Substitutions in an antibody Fv designed against Treponema flavodoxin

Target flavodoxin: MKKLILTLLVGGLLMTGAFAKTAFVYFSATGTTERMAKNAAHAMEADIFEIQPVQKYTKADLNWRNKKSRATVECNDPENRPAIANKIDISDYDTIVLCYPIWWGRAPKIVCTFVENQNWSGKKLGTLCTSGSSGLGKRL

Starting Fv: VH: DVKLVESGGGLVKPGGSLKLSCAASGFFFILYAMSWVRQTPEKRLEWVAIIQLLSDDVYYSDSVKGRFTISRDNAKNTLYLQMSSLKSEDTAMYYCTRFERPQNTPYRMAYWGQGTSVTVSS VL: DIQMTQSPASLSASVGETVTITCRASGNIGNRVAWYQQKQGKSPQLLVYNANTLADGVPSRFSGSGSGTQYSLKINSLQPEDFGSYYCQHLYSSQITFGGGTKLEIK

Co-folded model of the target and the binder:
Amino acid sequence: MKKLILTLLVGGLLMTGAFAKTAFVYFSATGTTERMAKNAAHAMEADIFEIQPVQKYTKADLNWRNKKSRATVECNDPENRPAIANKIDISDYDTIVLCYPIWWGRAPKIVCTFVENQNWSGKKLGTLCTSGSSGLGKRL
Amino acid sequence: DVKLVESGGGLVKPGGSLKLSCAASGFFFILYAMSWVRQTPEKRLEWVAIIQLLSDDVYYSDSVKGRFTISRDNAKNTLYLQMSSLKSEDTAMYYCTRFERPQNTPYRMAYWGQGTSVTVSS
Amino acid sequence: DIQMTQSPASLSASVGETVTITCRASGNIGNRVAWYQQKQGKSPQLLVYNANTLADGVPSRFSGSGSGTQYSLKINSLQPEDFGSYYCQHLYSSQITFGGGTKLEIK
């Protein structure tokens, strides 16, 4: 009966309901990471947020064979922190799952921008990466 | 309670090898760049190596390039320094450090371990 | 590579005095300067970063200043716990350079 379930959730499960709130936060340039993150968030009934770059990545920007492409230049510059256009507030979430593609064996620098601007105190962290070659995205 | 604990130091002959470890706790290890810094018997501080956050990008000082390898195991929250072809000049206290870069500020190194001693002597 | 020339190498002072330690960079480093205190037998402790920002818990008698190639650490009204060694540092994501150090001793 729906009323009995709601009574248990409100009265008896307050600690449980407050404990397990999860957000997926993803960056995706080609849509592969976006599909994976959306599917995982849906399966877990978790909220999902996109890291949106101020300057959107074009096909030319993503040309890995070009040493001068934006993505290659950004990945090779340890100081680079591409700006994020949108605010993502994770303060009310207990668990954060970061989702990103692997670029040259690393997270895209915009993911570094995101993580360095957050307060991680009291949170749990997981990672999901889209690549055939990287062990760097192991869940914590 | 950020904590960094180095281990693996000791006495080694020239040409030998050692592997240093730094156990990290109290923070999400994968989210931080990490470094090894050494202090010589003359009390000079010398940078050894850097490993970046969310990646395996590494940088070495010229004095150790080709001989030392910095690495990290994010699942074990552990930083490593594999040292090979050791020289007497490598004798030092080796510190593990954590980089910080809050938004719009330069890097800083607020957290240091206690150090582990390496002596290279015949 | 940037070199950091720190002076003086040693300095004697009495409790209550004010001292200044200087560090000169071989090129403009854009305030990417930190200062460390090291007490005998301990690891270095961050005092100042970004040239003039005090680290958490550092007493206000410490201050950093400078720009371009010239930077200073000032300690007002020395206390007994301030004696030890001090290091300046240029810090960048892909390389780090330390000054040679200053040993501050009780007179």

The site comprised loop residues Pro78, Glu79, Arg81, Arg106 and Ala107, a helical face bearing Cys112, Val115 and Glu116, and a patch from Trp120 to Leu125. Antibody residues are prefixed VH or VL and numbered sequentially along each chain; unprefixed contact partners belong to the target. All structures and outcomes were computed from modelled interfaces, not measured. Each step was compared with the parent, the best design up to that point.

1. VH Ile30Ser and VL Ser93Asn were made together, and predicted binding declined. VH residue 30 only grazed Leu125 in either form. VL Ser93 had packed against Pro78 and Glu79 and hydrogen-bonded to Glu79, whereas Asn retained only the bond from its own backbone. That loss may have mattered, although neither substitution was tested alone.

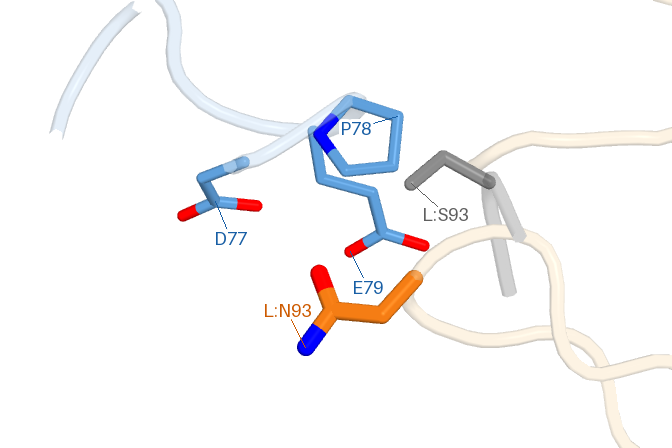
VL Ser93Asn near Asp77, Pro78 and Glu79, with the old binder overlaid on the new pose (old side chain gray, new orange, target blue). Dashes in these pictures mark polar contacts in a single prediction; the discussion ignores those that don't recur across predictions.

2. The model estimated that VH Asp57Ser greatly diminished binding. The CDR-H2 aspartate had packed against Arg106 and formed a salt bridge with it. Serine, shorter and uncharged, could not supply that pairing, and the complex could not be modelled reliably.

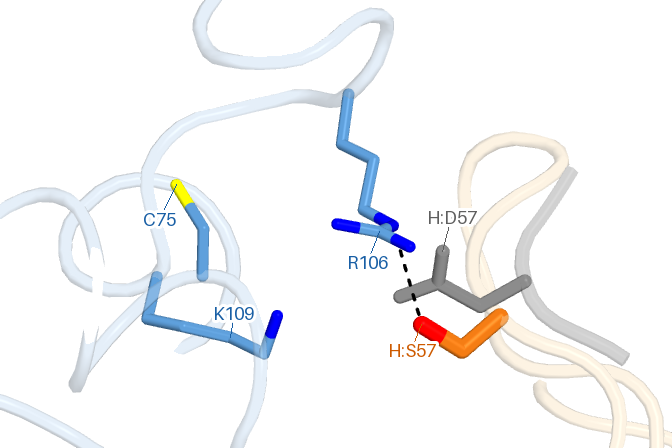
VH Asp57Ser with Cys75, Arg106 and Lys109.

3. VH Leu53Tyr was likely a major setback. This CDR-H2 leucine had rested on Cys112 and Glu116 of the helix. The variant gave no dependable structure, so a poor fit of the larger, rigid ring remained a conjecture.

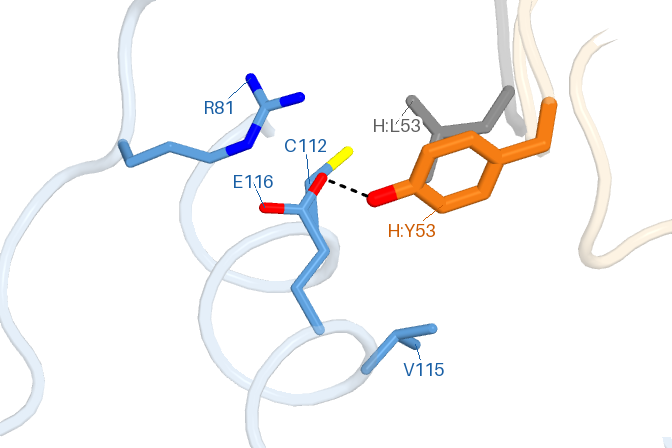
VH Leu53Tyr with Arg81, Cys112, Val115 and Glu116.

4. With VH Phe28His, the Fv was predicted to bind more tightly, and this design became the parent. The CDR-H1 phenylalanine had packed against Trp120, Lys123, Lys124 and Leu125. Histidine stayed against Lys124 and Leu125 and hydrogen-bonded to the Lys123 backbone. A polar ring probably suited this patch because it could both pack and engage an accessible main-chain group.

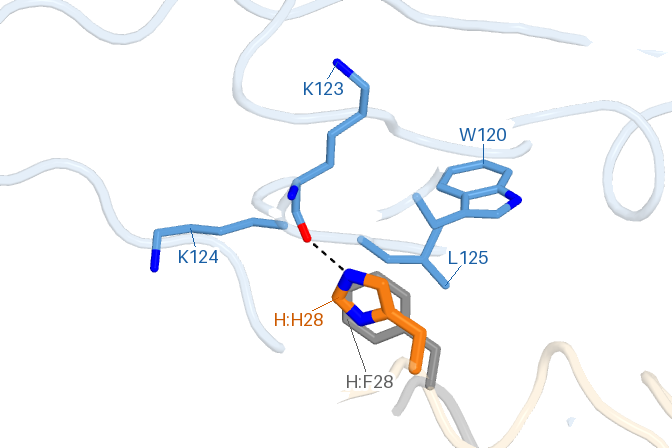
VH Phe28His with Trp120, Lys123, Lys124 and Leu125.

5. VH Leu54Gln was introduced, and predicted binding fell sharply. The CDR-H2 leucine had packed on Ala107 and Val115 while its backbone hydrogen-bonded to that of Ala107. No trustworthy pose emerged with glutamine, whose polar amide was presumably ill matched to these nonpolar neighbours.

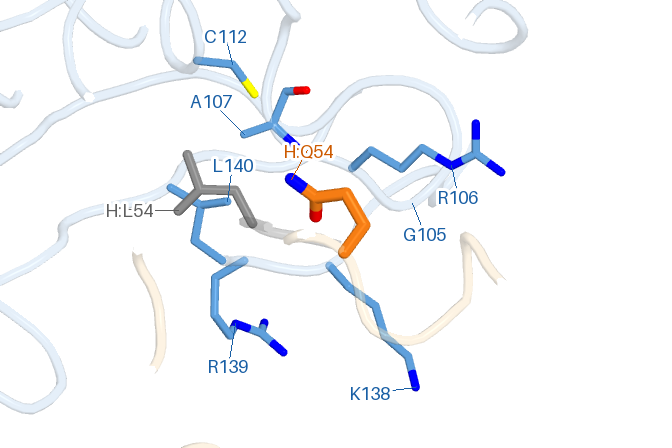
VH Leu54Gln with Gly105, Arg106, Ala107 and Cys112.

6. The model estimated that VH Asp57Tyr with VH Asn104Val strongly reduced binding. Tyrosine lay against Gly105 and Arg106 but formed no salt bridge. In CDR-H3, valine gave up the asparagine's marginal contact with Arg81 and Asn117. VH Leu54 lost its backbone bond to Ala107, and VH Arg101 lost its salt bridge and hydrogen bond to Glu79, which paired with VL Arg32 instead. The disruption thus extended well beyond the substituted positions.

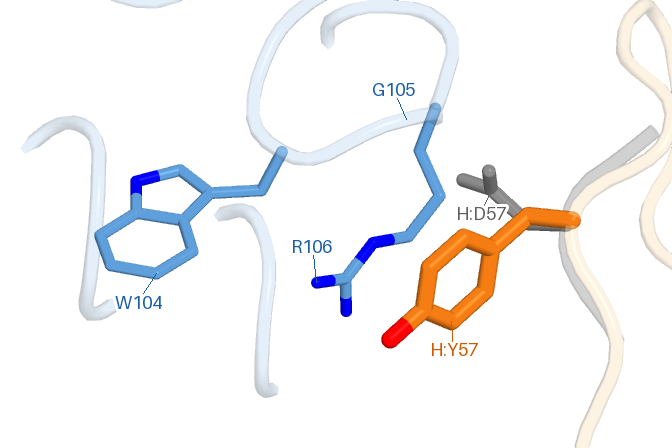
VH Asp57Tyr near Trp104, Gly105 and Arg106, with the old binder overlaid on the new pose.

7. VH Leu53Tyr, now on the parent carrying VH His28, was likely a large setback. Tyrosine packed on Cys112 and Val115 and hydrogen-bonded to Glu116. However, VH His28 left Lys124 and Leu125 and bonded to the Trp120 backbone, while VH Arg101 lost its bond to the Glu79 backbone. Accommodating the ring apparently shifted the interface, at a cost that the new contacts, including a VL Arg32 salt bridge to Glu79, did not repay.

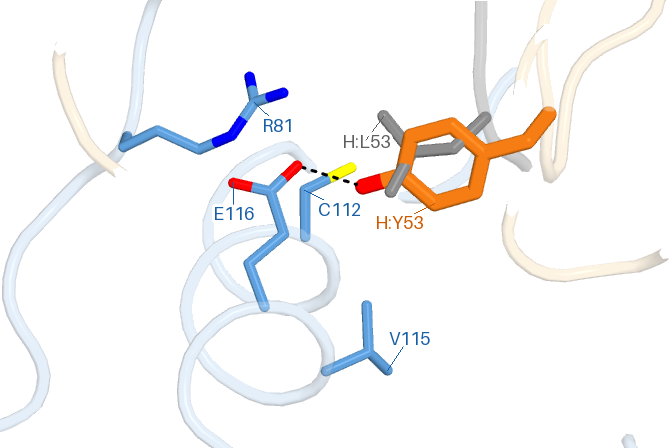
VH Leu53Tyr beside Arg81, Cys112, Val115 and Glu116.

8. With VL Tyr92Thr, the Fv appeared in the model to bind more tightly, and the substitution was carried forward. The CDR-L3 tyrosine had packed on Glu79, which the smaller threonine scarcely reached. VH Arg101 gained packing against Arg81, while VH Gln103 lost a backbone bond to Glu116. These contacts did not clearly explain the gain.

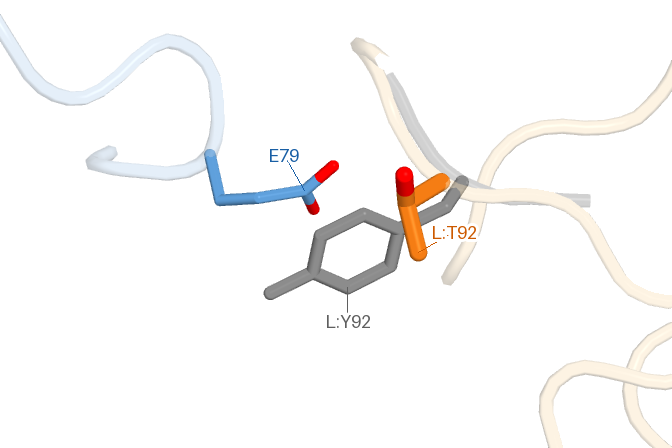
VL Tyr92Thr with Glu79.

9. VH Asp57Tyr was made alone, and predicted binding dropped steeply. Tyrosine packed on Asn76 and Arg106, again without the salt bridge. VH His28 also lost packing it had made on Trp120 in this parent, and VH Arg101 lost its bond to the Glu79 backbone. The tyrosine was therefore damaging even without the second substitution of step 6, suggesting that packing could not replace charge here.

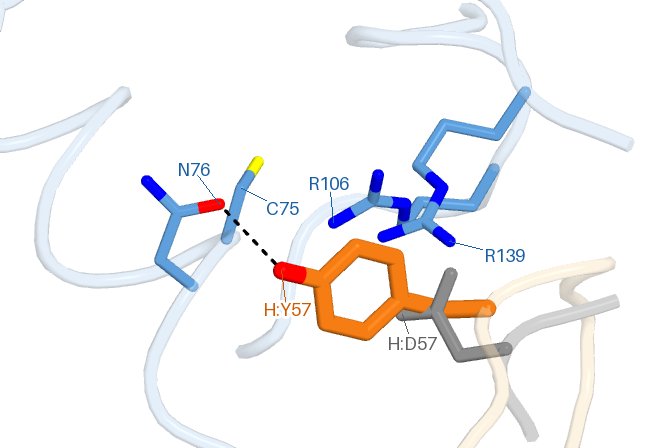
VH Asp57Tyr with Cys75, Asn76, Arg106 and Arg139.

10. The model estimated that VH Leu54Glu with VH Tyr107Ile severely diminished binding. The first placed a charge where leucine had met Ala107, and the second removed the CDR-H3 tyrosine that hydrogen-bonded to Arg81. No reliable complex was obtained. The contributions could not be separated, although the result agreed with the poor tolerance of a polar VH residue 54 in step 5.

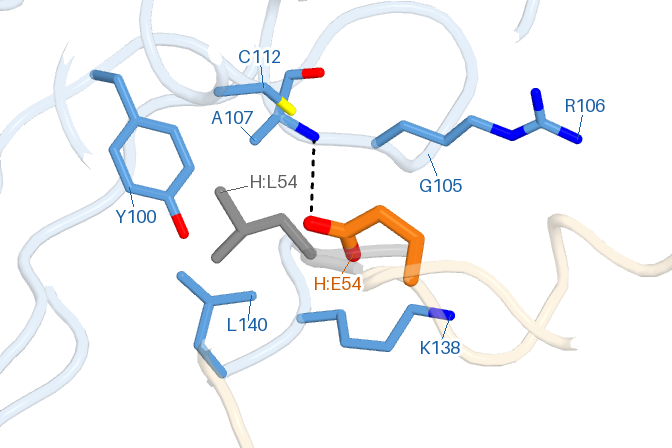
VH Leu54Glu with Tyr100, Gly105, Arg106, Ala107 and Cys112.

11. VH Leu54Pro was likely a severe setback, and its binding pose was uncertain. Proline is nonpolar, but it has less reach than leucine, lacks a backbone NH and constrains the loop. It may therefore have compromised both the packing on Ala107 and the main-chain pairing with it.

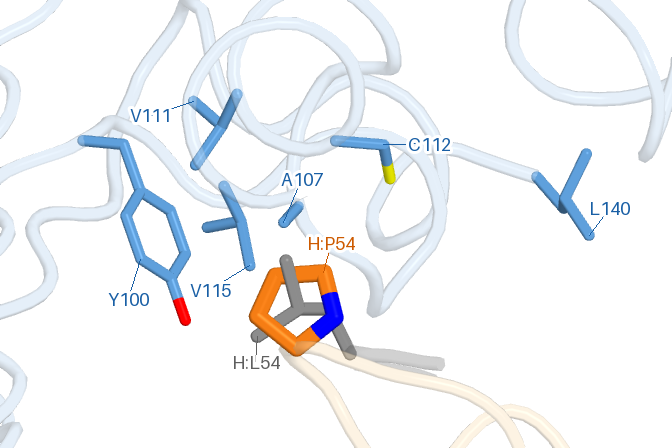
VH Leu54Pro with Tyr100, Ala107, Val111, Cys112 and Val115.

12. With VH Ser55Val, the Fv was predicted to bind far less tightly. The CDR-H2 serine had packed on Arg106, and valine touched Ala107 as well. The adjacent VH Leu54 gained contact with Val111 but lost its backbone bond to Ala107. The branched side chain probably pushed the two main chains out of alignment.

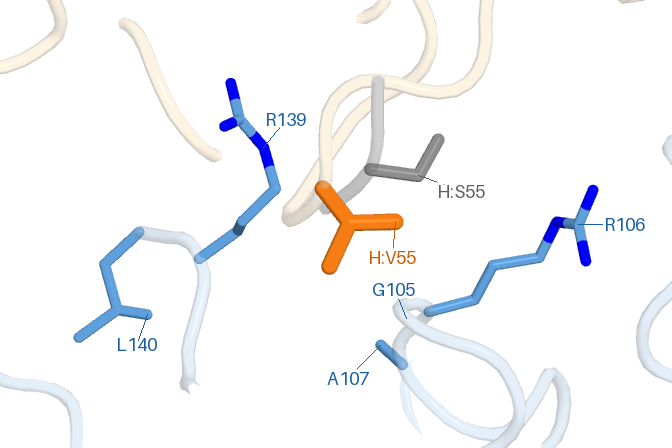
VH Ser55Val with Gly105, Arg106 and Ala107.

13. VH Ser55Ile was introduced, and predicted binding declined substantially. Like valine, isoleucine packed on Arg106 and Ala107, and VH Leu54 again met Val111 while losing its backbone bond. The bond from VH Arg101 to the Glu79 backbone also disappeared. The shared pattern suggested that β-branched bulk here cost more than its added packing returned.

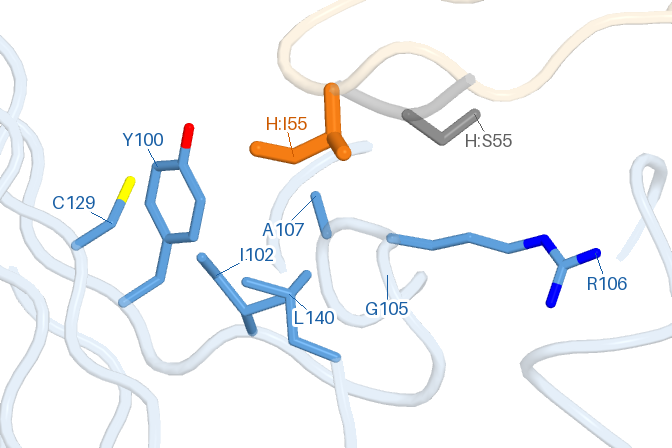
VH Ser55Ile with Tyr100, Gly105, Arg106 and Ala107.

14. The model estimated that VH Tyr59Phe left binding essentially unchanged, and the parent was retained. Both rings packed on Pro78 from CDR-H2, a common pairing of aromatic and proline residues. The tyrosine hydroxyl thus seemed dispensable.

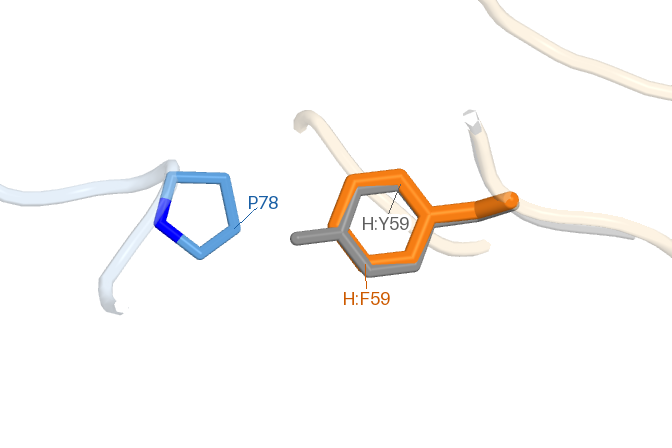
VH Tyr59Phe with Pro78.

15. VH Asp57Asn was likely a setback, though a smaller one than serine or tyrosine had been. Asparagine preserved the shape of aspartate and its packing on Arg106, but not the salt bridge. The neighbouring VH Asp56 paired with Arg106 instead, perhaps compensating in part. This near-isosteric change pointed most directly to a need for negative charge.

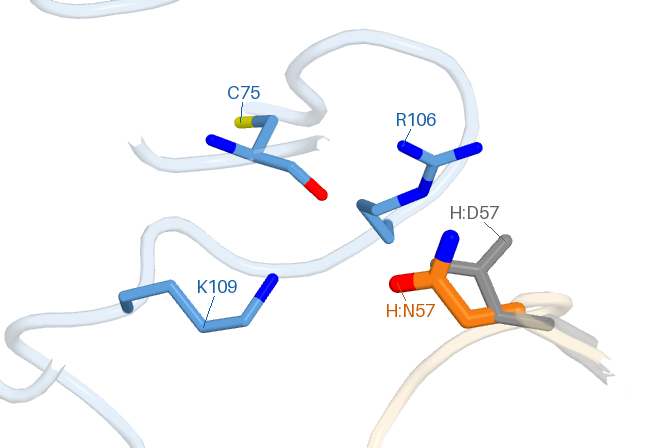
VH Asp57Asn with Cys75, Arg106 and Lys109.

16. With VH Asp57Glu and VL Ser93Ala, the Fv was predicted to bind more tightly, and both were carried forward. The longer glutamate kept the Arg106 salt bridge, formed another with Lys109 and packed on Pro78, as did VH Gln52. Alanine lost the serine's side-chain hydrogen bonding but packed on Pro78 and Glu79 and kept its backbone bond to Glu79. Reaching both basic residues was a plausible source of the gain, but neither substitution was isolated.

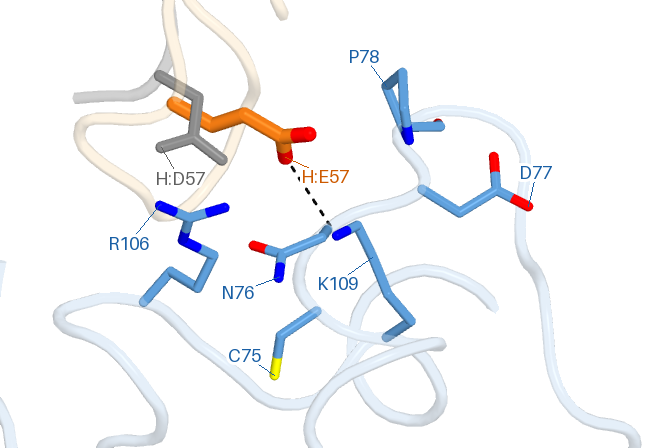
VH Asp57Glu with Pro78, Arg106 and Lys109.

17. VH Ser55Ala and VL Ala93Ile were made together, and predicted binding declined. Alanine packed on Arg106 as serine had. Isoleucine stayed against Pro78 and Glu79 but lost the backbone bond to Glu79, and VH Gln52 left Pro78. New hydrogen bonds from VH Tyr107 to Glu116 and VL Thr92 to Glu79 evidently did not compensate. Crowding at VL residue 93 was possible, although the alanine may also have contributed.

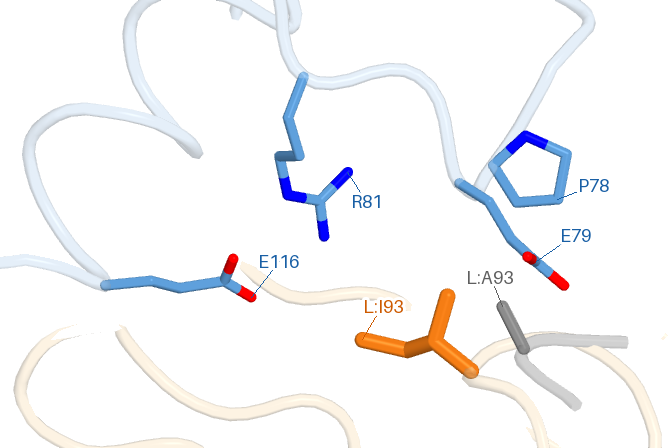
VL Ala93Ile with Pro78, Glu79, Arg81 and Glu116.

The best design was that of step 16, carrying VH Phe28His, VH Asp57Glu, VL Tyr92Thr and VL Ser93Ala. Its interface was modelled with confidence, and its predicted binding was far better than that of the starting Fv.

Final Fv: VH: DVKLVESGGGLVKPGGSLKLSCAASGFHFILYAMSWVRQTPEKRLEWVAIIQLLSDEVYYSDSVKGRFTISRDNAKNTLYLQMSSLKSEDTAMYYCTRFERPQNTPYRMAYWGQGTSVTVSS VL: DIQMTQSPASLSASVGETVTITCRASGNIGNRVAWYQQKQGKSPQLLVYNANTLADGVPSRFSGSGSGTQYSLKINSLQPEDFGSYYCQHLTASQITFGGGTKLEIK

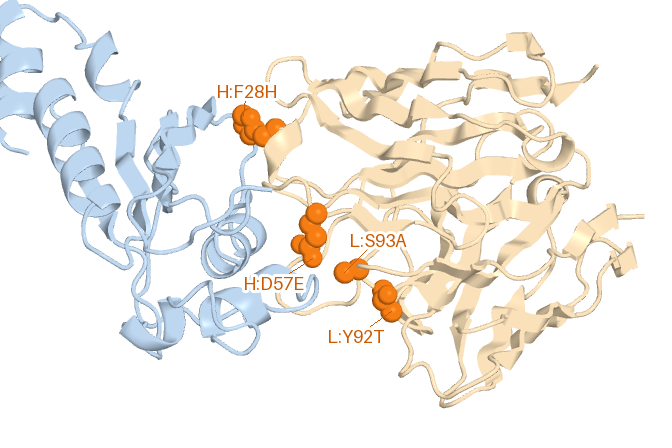
The final complex, with the target pale blue, the Fv pale orange and the side chains differing from the start as orange spheres.

Overall, the predictions favored an interface centred on CDR-H2. They called for an acid at VH 57 facing Arg106, with glutamate also reaching Lys109, and for leucines at VH 53 and 54 against the helix and Ala107. Serine at VH 55 was compatible with the backbone pairing between VH Leu54 and Ala107, and either tyrosine or phenylalanine at VH 59 covered Pro78. In CDR-H1, histidine was preferred to phenylalanine at VH 28, beside VH Leu31 on Val115, Trp120 and Leu125.

At the Pro78–Arg81 loop, the predictions favored threonine over tyrosine at VL 92 and, less certainly, a small residue at VL 93 that kept its backbone bond to Glu79. VH Arg101 and VL Arg32 paired with Glu79, and VH Tyr107 with Arg81, although none was varied alone. The predictions disfavored neutral residues at VH 57, tyrosine at VH 53, polar residues or proline at VH 54, and β-branched residues at VH 55. Added packing did not pay when it came at the expense of the Arg106 salt bridge or the Ala107 backbone bond.